Designing a nanobody against a Brucella head decoration protein

The target is a head decoration protein from Brucella, possibly a single domain of it. The site spans helices, a short strand and loops, with an aspartate-rich stretch beside several hydrophobic residues.

Target sequence: MPELIMTPRDEAFLLTEANGFRSRDTITLKQSVSPYLPGSVVALVTGKYELATATNLDDGDEGLAGDLAIVARYTDAIAGDADAAAITGDAEVKDSELVLDGSIDIDDVVPLLAAKGIKVRGTV

Starting nanobody: QVQLQESGGGLVQAGGSLRLSCAASGTTVPIKLMGWYRQAPGKEREFVATISYFGRTEYADSVKGRFTISRDNAKNTVYLQMNSLKPEDTAVYYCAVRRFFTPEYYYWGQGTQVTVSS

Predicted complex (target, then binder):
């Protein structure tokens, strides 16, 4: 019997994307108490990305454009900061596969992702 | 770009109330911060109140307890409920907004006059 997969697979949230070099970047994820799961919505704070929250989205770096990304693959940053591939624009993603901090919900994030060219769609 | 339409100013007696509105249009990028500033003749423009996308508010000490800022994200509109108005509140009130992702630029309205007579 195959084992149950208990975490999202890498890139499972991703429906479509433009050419990869236009939709993806390598980002630095800040050290965290738990791994970043595929589909984690992260925000840029002082040069590094961390899980997006109501606080860091309200207070985030005043001078930085493009401060949202979606982590493409499981990334362990428990021992320290880690570089990761992330979706930064020009893509379509599944609403049910995004991983959000408890301070925000999908309706808060959809307009912000849309401004980055990332369309959030319902699961078919 | 972002176009701001202020309304709700006017003449009111001391102790009265007014509600200012400012609607932002011309952008698909969400508005991060919305706020109100005011300028009396011969004075520098001063901060009145701001409200963030997630609803965190800040007020100038001179208006705390009398003014309430709120916003409607679906309408891209910010409101300032002004109660217990004083002659010292007389000024041109300016709406100011800052979008997500373009942080170095604030957009300003043309202003609406508030006059509080004693």
């Amino acid at each position: 019997m195959p084992e149950l997969i208990m975490t999202p697979r890498d890139e499972a949230f991703l429906l479509t994307e433009a050419n990869g070099f236009r939709s993806r970047d390598t980002i630095t994820l800040k050290q965290s108490v738990s791994p970043y799961l595929p589909g984690s919505v992260v925000a840029l704070v002082t040069g590094k990305y961390e899980l997006a929250t109501a606080t860091n989205l309200d207070d985030g770096d005043e001078g930085l454009a493009g401060d949202l990304a979606i982590v493409a693959r499981y990334t362990d940053a428990i021992a320290g900061d880690a570089d990761a591939a992330a979706i930064t624009g020009d893509a379509e993603v599944k609403d049910s596969e995004l991983v959000l901090d408890g301070s925000i919900d999908i309706d808060d994030v959809v307009p912000l992702l849309a401004a980055k060219g990332i369309k959030v769609r319902g699961t078919v | 770009q972002v176009q701001l339409q202020e309304s709700g100013g006017g003449l009111v007696q001391a102790g009265g109330s007014l509600r200012l509105s400012c609607a932002a249009s011309g952008t698909t990028v969400p508005i991060k911060l919305m706020g109100w500033y005011r300028q009396a003749p011969g004075k520098e423009r001063e901060f009145v109140a701001t409200i963030s996308y997630f609803g965190r508010t800040e007020y100038a000490d001179s208006v705390k307890g009398r003014f309430t800022i709120s916003r409607d994200n679906a309408k891209n509109t910010v409101y300032l409920q002004m109660n217990s108005l004083k002659p010292e509140d007389t000024a041109v009130y300016y709406c100011a907004v800052r979008r997500f992702f373009t942080p170095e630029y604030y957009y300003w309205g043309q202003g609406t006059q508030v006059t509080v007579s004693s």

Residues are numbered sequentially along each chain, without an antibody numbering scheme. Every structure and binding outcome here is computed, and nothing is measured.

How does V29T/Y53W/R98K/F101L compare with the starting nanobody? It is predicted to bind much more weakly, and no reliable complex emerges. Originally, binder Phe101 lies against target Gly66, Asp67, Leu68, Leu112, Ala115 and Lys116. Leucine may cover that patch poorly, but the other changes could matter as much.

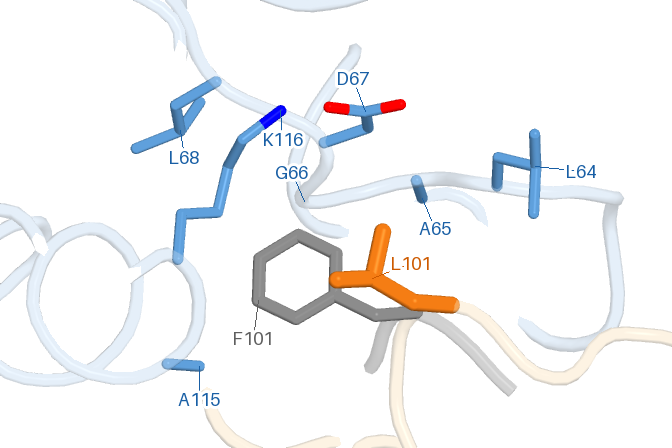
F101L is shown near target Asp67, Leu68 and Lys116, with the old side chain gray, the new one orange and target residues blue. Here and below, any dashes link polar atoms that lie close in one sampled model; the text goes by what most predictions agree on, which may be fewer bonds.

What does F101Y do alone? Predicted affinity is higher, and this mutant becomes the current lead. In CDR3, Tyr101 gives up packing against target Gly66 and Leu68, keeps Asp67, Ala115 and Lys116, and now hydrogen-bonds to the Leu112 backbone. The hydroxyl probably helps anchor the ring.

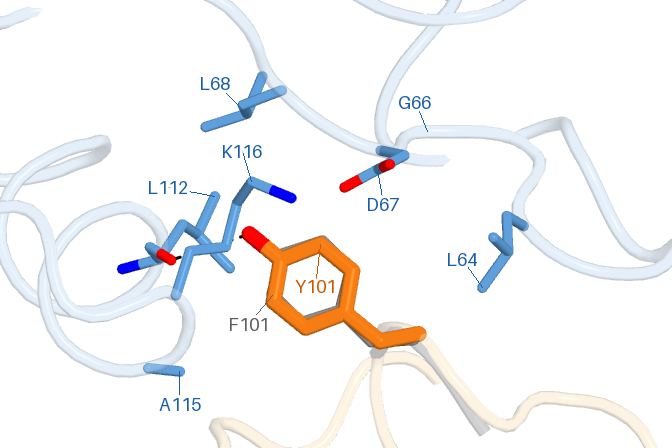
F101Y is shown with target Asp67, Leu112, Ala115 and Lys116.

How does K32H/Y101G/P103L fare against the current lead? It underperforms badly in silico, with no dependable pose. Glycine removes both the ring and the hydroxyl of Tyr101, a plausible cost. However, binder Lys32, which touches target Asp58, and Pro103, which touches target Gly63, change too.

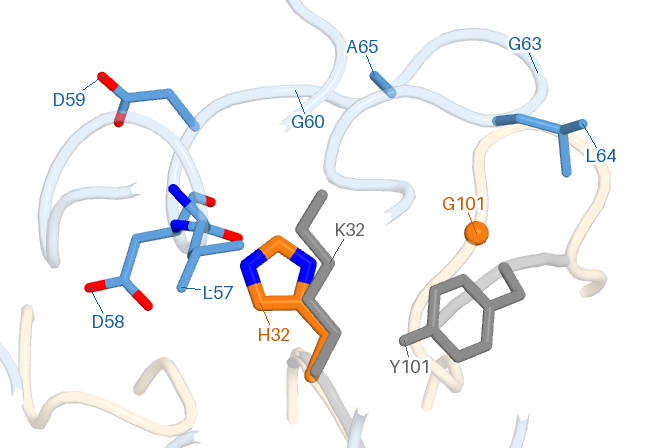
Y101G and K32H are overlaid on the earlier pose near target Asp58 and Leu64.

What follows from F54N/R56S/Y101F/P103V? Predicted affinity is far lower, and placement becomes uncertain. In the current lead's CDR2, Phe54 nestles among target Ala54, Leu57, Asp58, Ile104 and Asp108, while Arg56 forms a salt bridge with target Asp59. Smaller, neutral polar residues probably replace neither interaction.

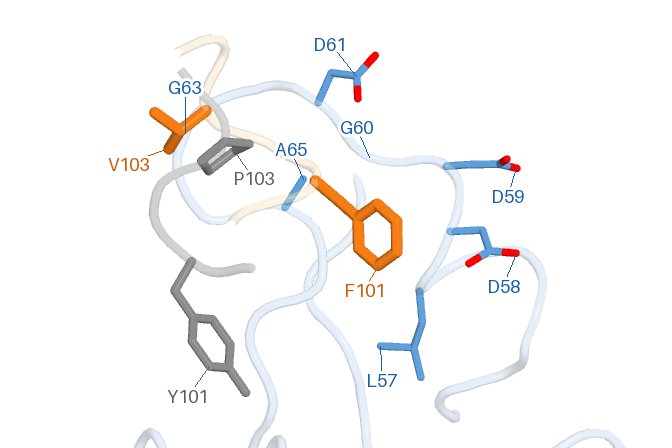
Y101F and P103V are overlaid on the earlier pose near target Asp61 and Gly63.

Where does V29I/K32P/Y101F/E104D stand? It is predicted to bind far more weakly and finds no convincing fit. Binder Val29 ordinarily touches target Ala115, while binder Glu104 has no steady partner. A proline in CDR1 and the missing Tyr101 hydroxyl are both suspects.

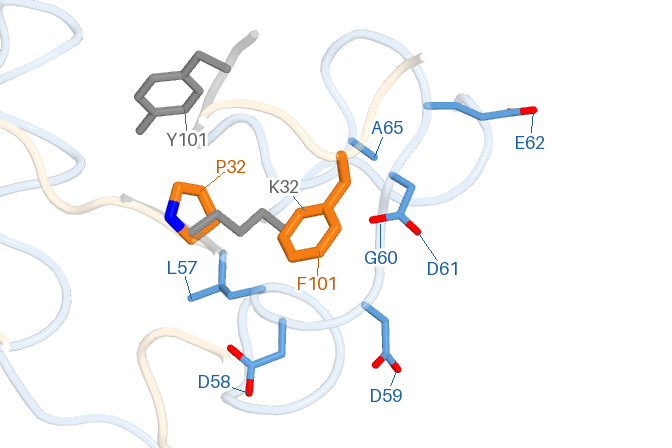
Y101F and K32P are overlaid on the earlier pose near target Asp58 and Gly60.

What happens with P30T/F54W/Y101I? The mutant underperforms sharply in silico and cannot be placed reliably. Binder Pro30 normally rests against target Pro111 and Leu112. Replacing it along with two aromatic contact residues alters several packing surfaces, so the blame cannot be assigned.

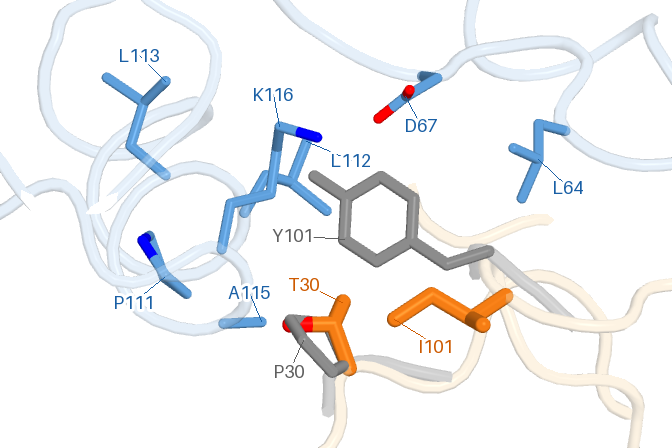
Y101I and P30T are overlaid on the earlier pose near target Pro111, Leu112 and Ala115.

What about F54W by itself? Predicted affinity is much lower, with no trustworthy pose. The larger indole may not fit where binder Phe54 meets target Ala54, Leu57 and Ile104. This change would suffice to explain the previous result.

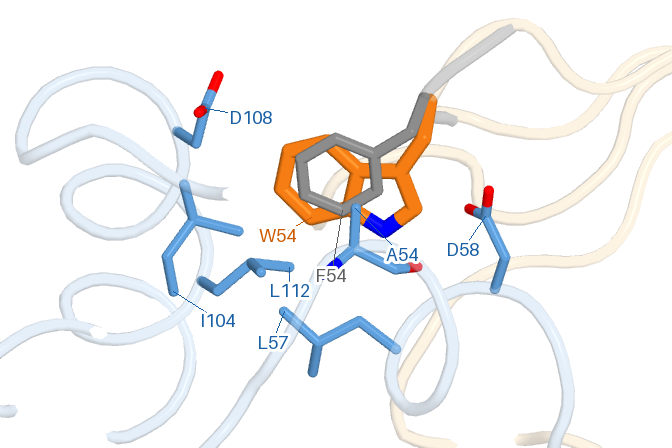
F54W is overlaid on the earlier pose among target Ala54, Leu57 and Ile104.

And K32P by itself? It is predicted to bind much more weakly, leaving the complex unresolved. Proline lacks the reach that lets binder Lys32 lie against target Asp58. It also restricts the backbone and may distort CDR1.

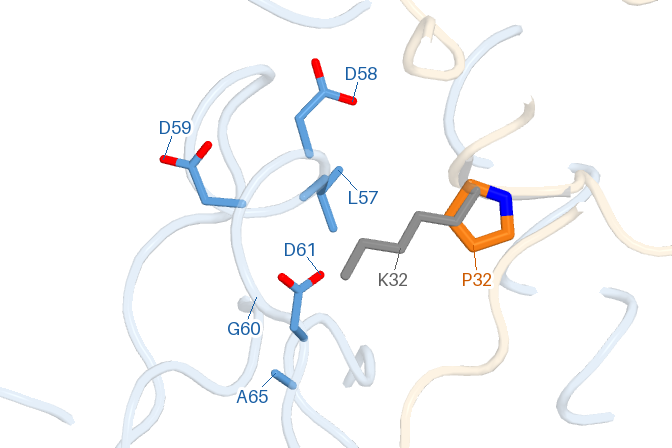
K32P is overlaid on the earlier pose near target Asp58, Gly60 and Asp61.

How does S52N perform? It underperforms by a wide margin in silico, without a settled pose. Binder Ser52 sits against target Asp58 and hydrogen-bonds to it. Asparagine can also donate hydrogen bonds, but its short, branched side chain may have unsuitable geometry here.

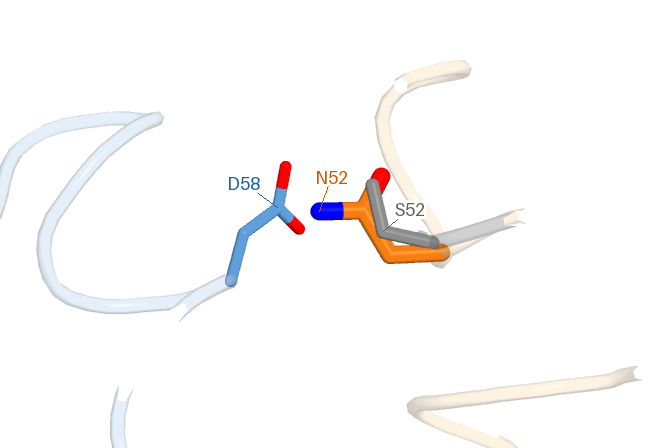
S52N is overlaid on the earlier pose beside target Asp58.

What comes of F54L/R98T/F100L/Y101F? Predicted affinity is far lower, and no credible arrangement appears. In the current lead, Arg98 forms a salt bridge with target Asp61, and Phe100 leans on target Leu112. The mutant removes that positive charge, two aromatic rings and a hydroxyl, any of which could contribute.

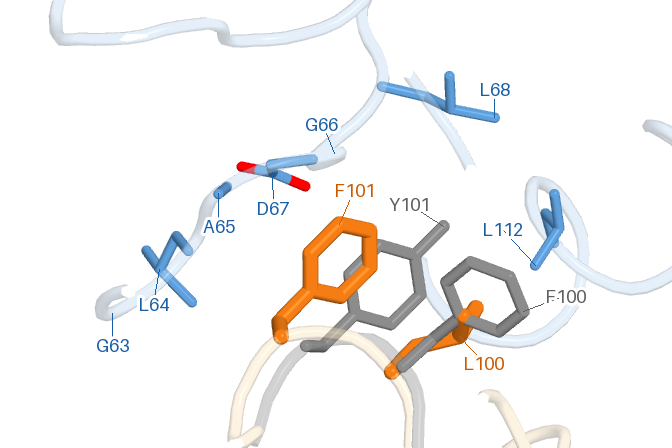
Y101F and F100L are overlaid on the earlier pose near target Gly66 and Leu112.

What is the effect of F54Y? The mutant is predicted to bind far more weakly, with its position in doubt. It adds only a hydroxyl, which may be crowded or lack a partner near target Leu57 and Ile104. The same chemical step is favored at binder position 101, so the surroundings evidently matter.

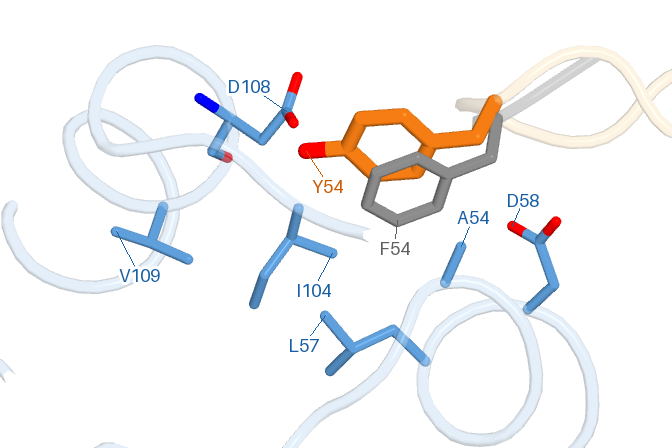
F54Y is overlaid on the earlier pose among target Leu57, Ile104 and Val109.

How does K32Y/Y53F/F54L/R99E compare? It underperforms heavily in silico and yields no clear complex. Binder Tyr53 normally hydrogen-bonds to the backbone of target Asp108. Losing its hydroxyl and the neighboring Phe54 ring may loosen CDR2, although neither effect is isolated.

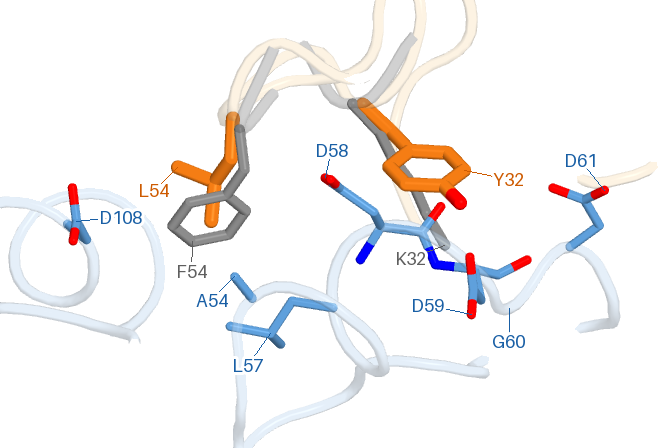
F54L and K32Y are overlaid on the earlier pose near target Leu57, Asp58 and Asp108.

What does Y53F/R99D/F100Y/Y101F bring? Its predicted affinity is much lower. Binder Tyr100 gains a hydrogen bond to the target Leu57 backbone, but binder Phe53 merely packs against target Asp108, losing the hydrogen bonds to it and Asp58. Binder Phe101 retains only target Ala115, which binder Val29 no longer touches. These losses seem to outweigh the gain, while position 99 has no steady contact before or after.

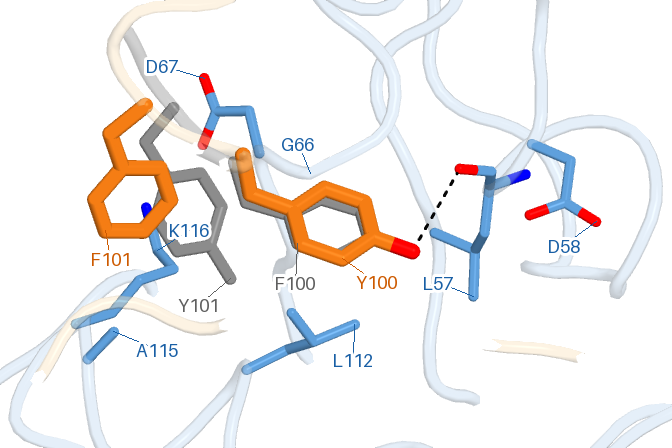
Y101F and F100Y are shown with target Leu57, Leu112 and Ala115.

How does the related Y53L/R99E/F100Y/Y101F do? It is predicted to bind much more weakly, this time without a reliable pose. It again removes the binder's hydrogen-bonding tyrosines at 53 and 101, and the charge reversal at 99 may be unwelcome near an acidic site.

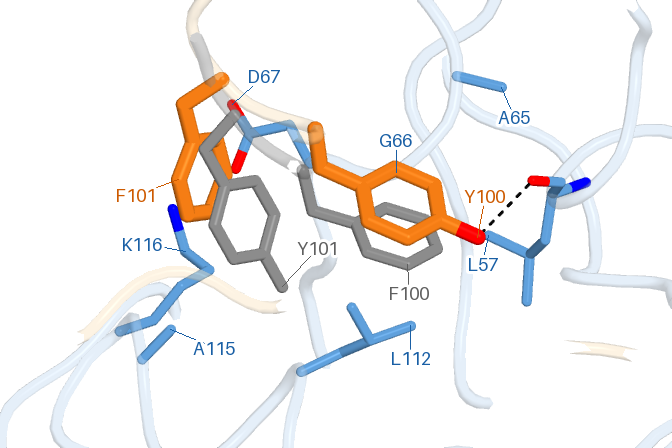
Y101F and F100Y are shown with target Gly66, Asp67 and Leu112.

What happens with K32L/S52R/G55Y? It outperforms the current lead in silico and takes its place. Binder Leu32 extends its packing from target Asp58 to Gly60 and Asp61. Binder Arg52 hydrogen-bonds to the target Asp58 backbone and adds a salt bridge to Asp61, something neither serine nor asparagine can form. Tyr55, like the glycine before it, only grazes target Asp58, and binder Val29 loosens from target Ala115. Better coverage of the acidic stretch probably explains the gain, though no single change can be credited.

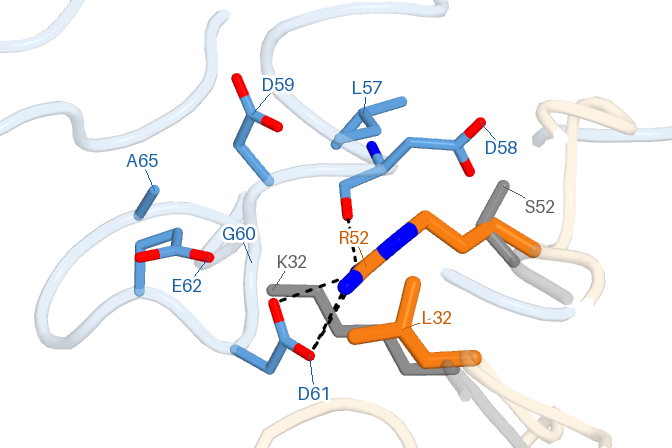
K32L and S52R are shown with target Asp58, Gly60 and Asp61.

Where does V29L/P30I/L32V/Y101W land? Predicted affinity is lower, and the nanobody shifts on the target. Binder Ile30 preserves the contacts with target Pro111 and Leu112, but binder Val32 moves to target Gly63 and Leu64, and Trp101 has no steady partner. Binder Arg98 loses its salt bridge, and Phe100 leaves target Leu112. New packing by binder Tyr53 and Phe54 against target Leu64 apparently does not compensate.

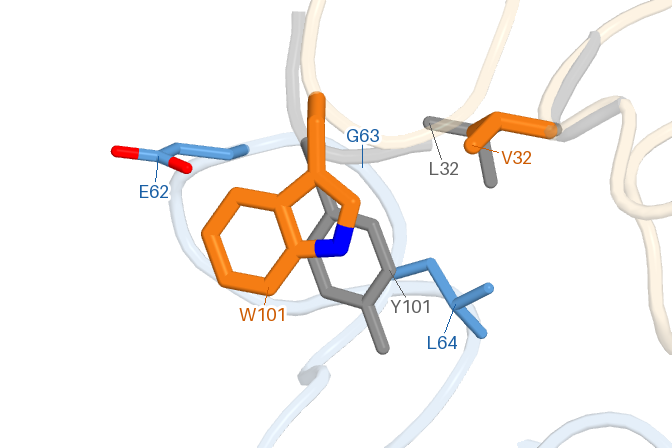
Y101W and L32V are shown near target Glu62, Gly63 and Leu64, with the old binder laid onto the new pose.

How does T28Q/V29I/Y105E/Y106D fare? It is predicted to bind more tightly and becomes the current lead. Binder Gln28 newly brushes target Ala115, and Ile29 touches it as lightly as valine does. Binder positions 105 and 106 make no steady contact before or after, so the contacts do not explain this gain.

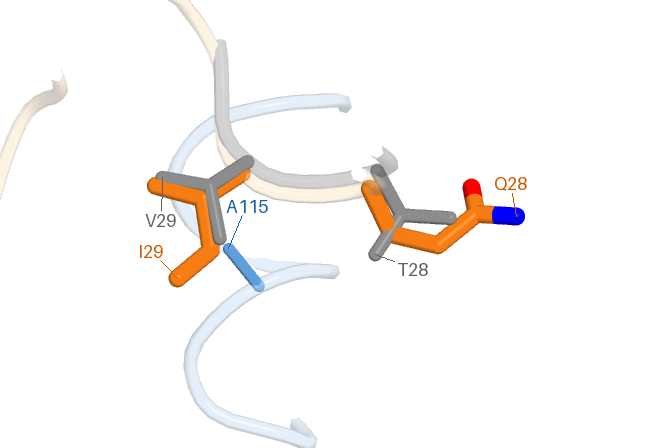
V29I and T28Q are shown beside target Ala115.

What does F54Y do in this background? Predicted affinity is again far lower, with no dependable placement. Binder Phe54 has the same target neighbors as before, and the gains elsewhere apparently cannot offset a hydroxyl among them.

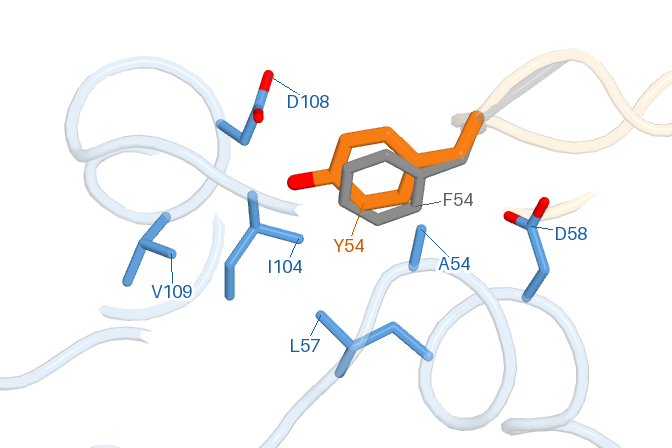
F54Y is overlaid on the earlier pose among target Ala54, Ile104 and Asp108.

The best design carries T28Q/V29I/K32L/S52R/G55Y/F101Y/Y105E/Y106D. It is predicted to bind much more tightly than the starting nanobody, through a confidently modelled interface.

Final nanobody: QVQLQESGGGLVQAGGSLRLSCAASGTQIPILLMGWYRQAPGKEREFVATIRYFYRTEYADSVKGRFTISRDNAKNTVYLQMNSLKPEDTAVYYCAVRRFYTPEEDYWGQGTQVTVSS

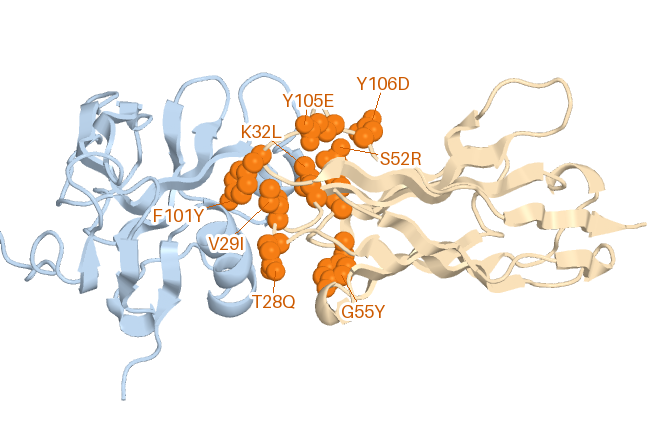
The final complex shows the target in pale blue and the binder in pale orange, with side chains that differ from the start as orange spheres.

The predictions favor a binder that pairs aromatic packing with well-placed positive charge. Position 54 calls for phenylalanine against target Ala54, Leu57 and Ile104. Tyrosines suit binder positions 53 and 101, where they reach the backbones of target Asp108 and Leu112, while binder Pro30 and Phe100 supply nonpolar cover for target Leu112. Along the acidic stretch, the favored pattern is binder Leu32 for packing, Arg52 and Arg98 paired with target Asp61, and Arg56 paired with target Asp59.

The predictions most clearly disfavor tryptophan or tyrosine at binder position 54, proline at 32 and asparagine at 52, each costly on its own. Replacing Tyr53 or putting an acidic residue at 99 also looks risky, although that evidence comes only from combined changes.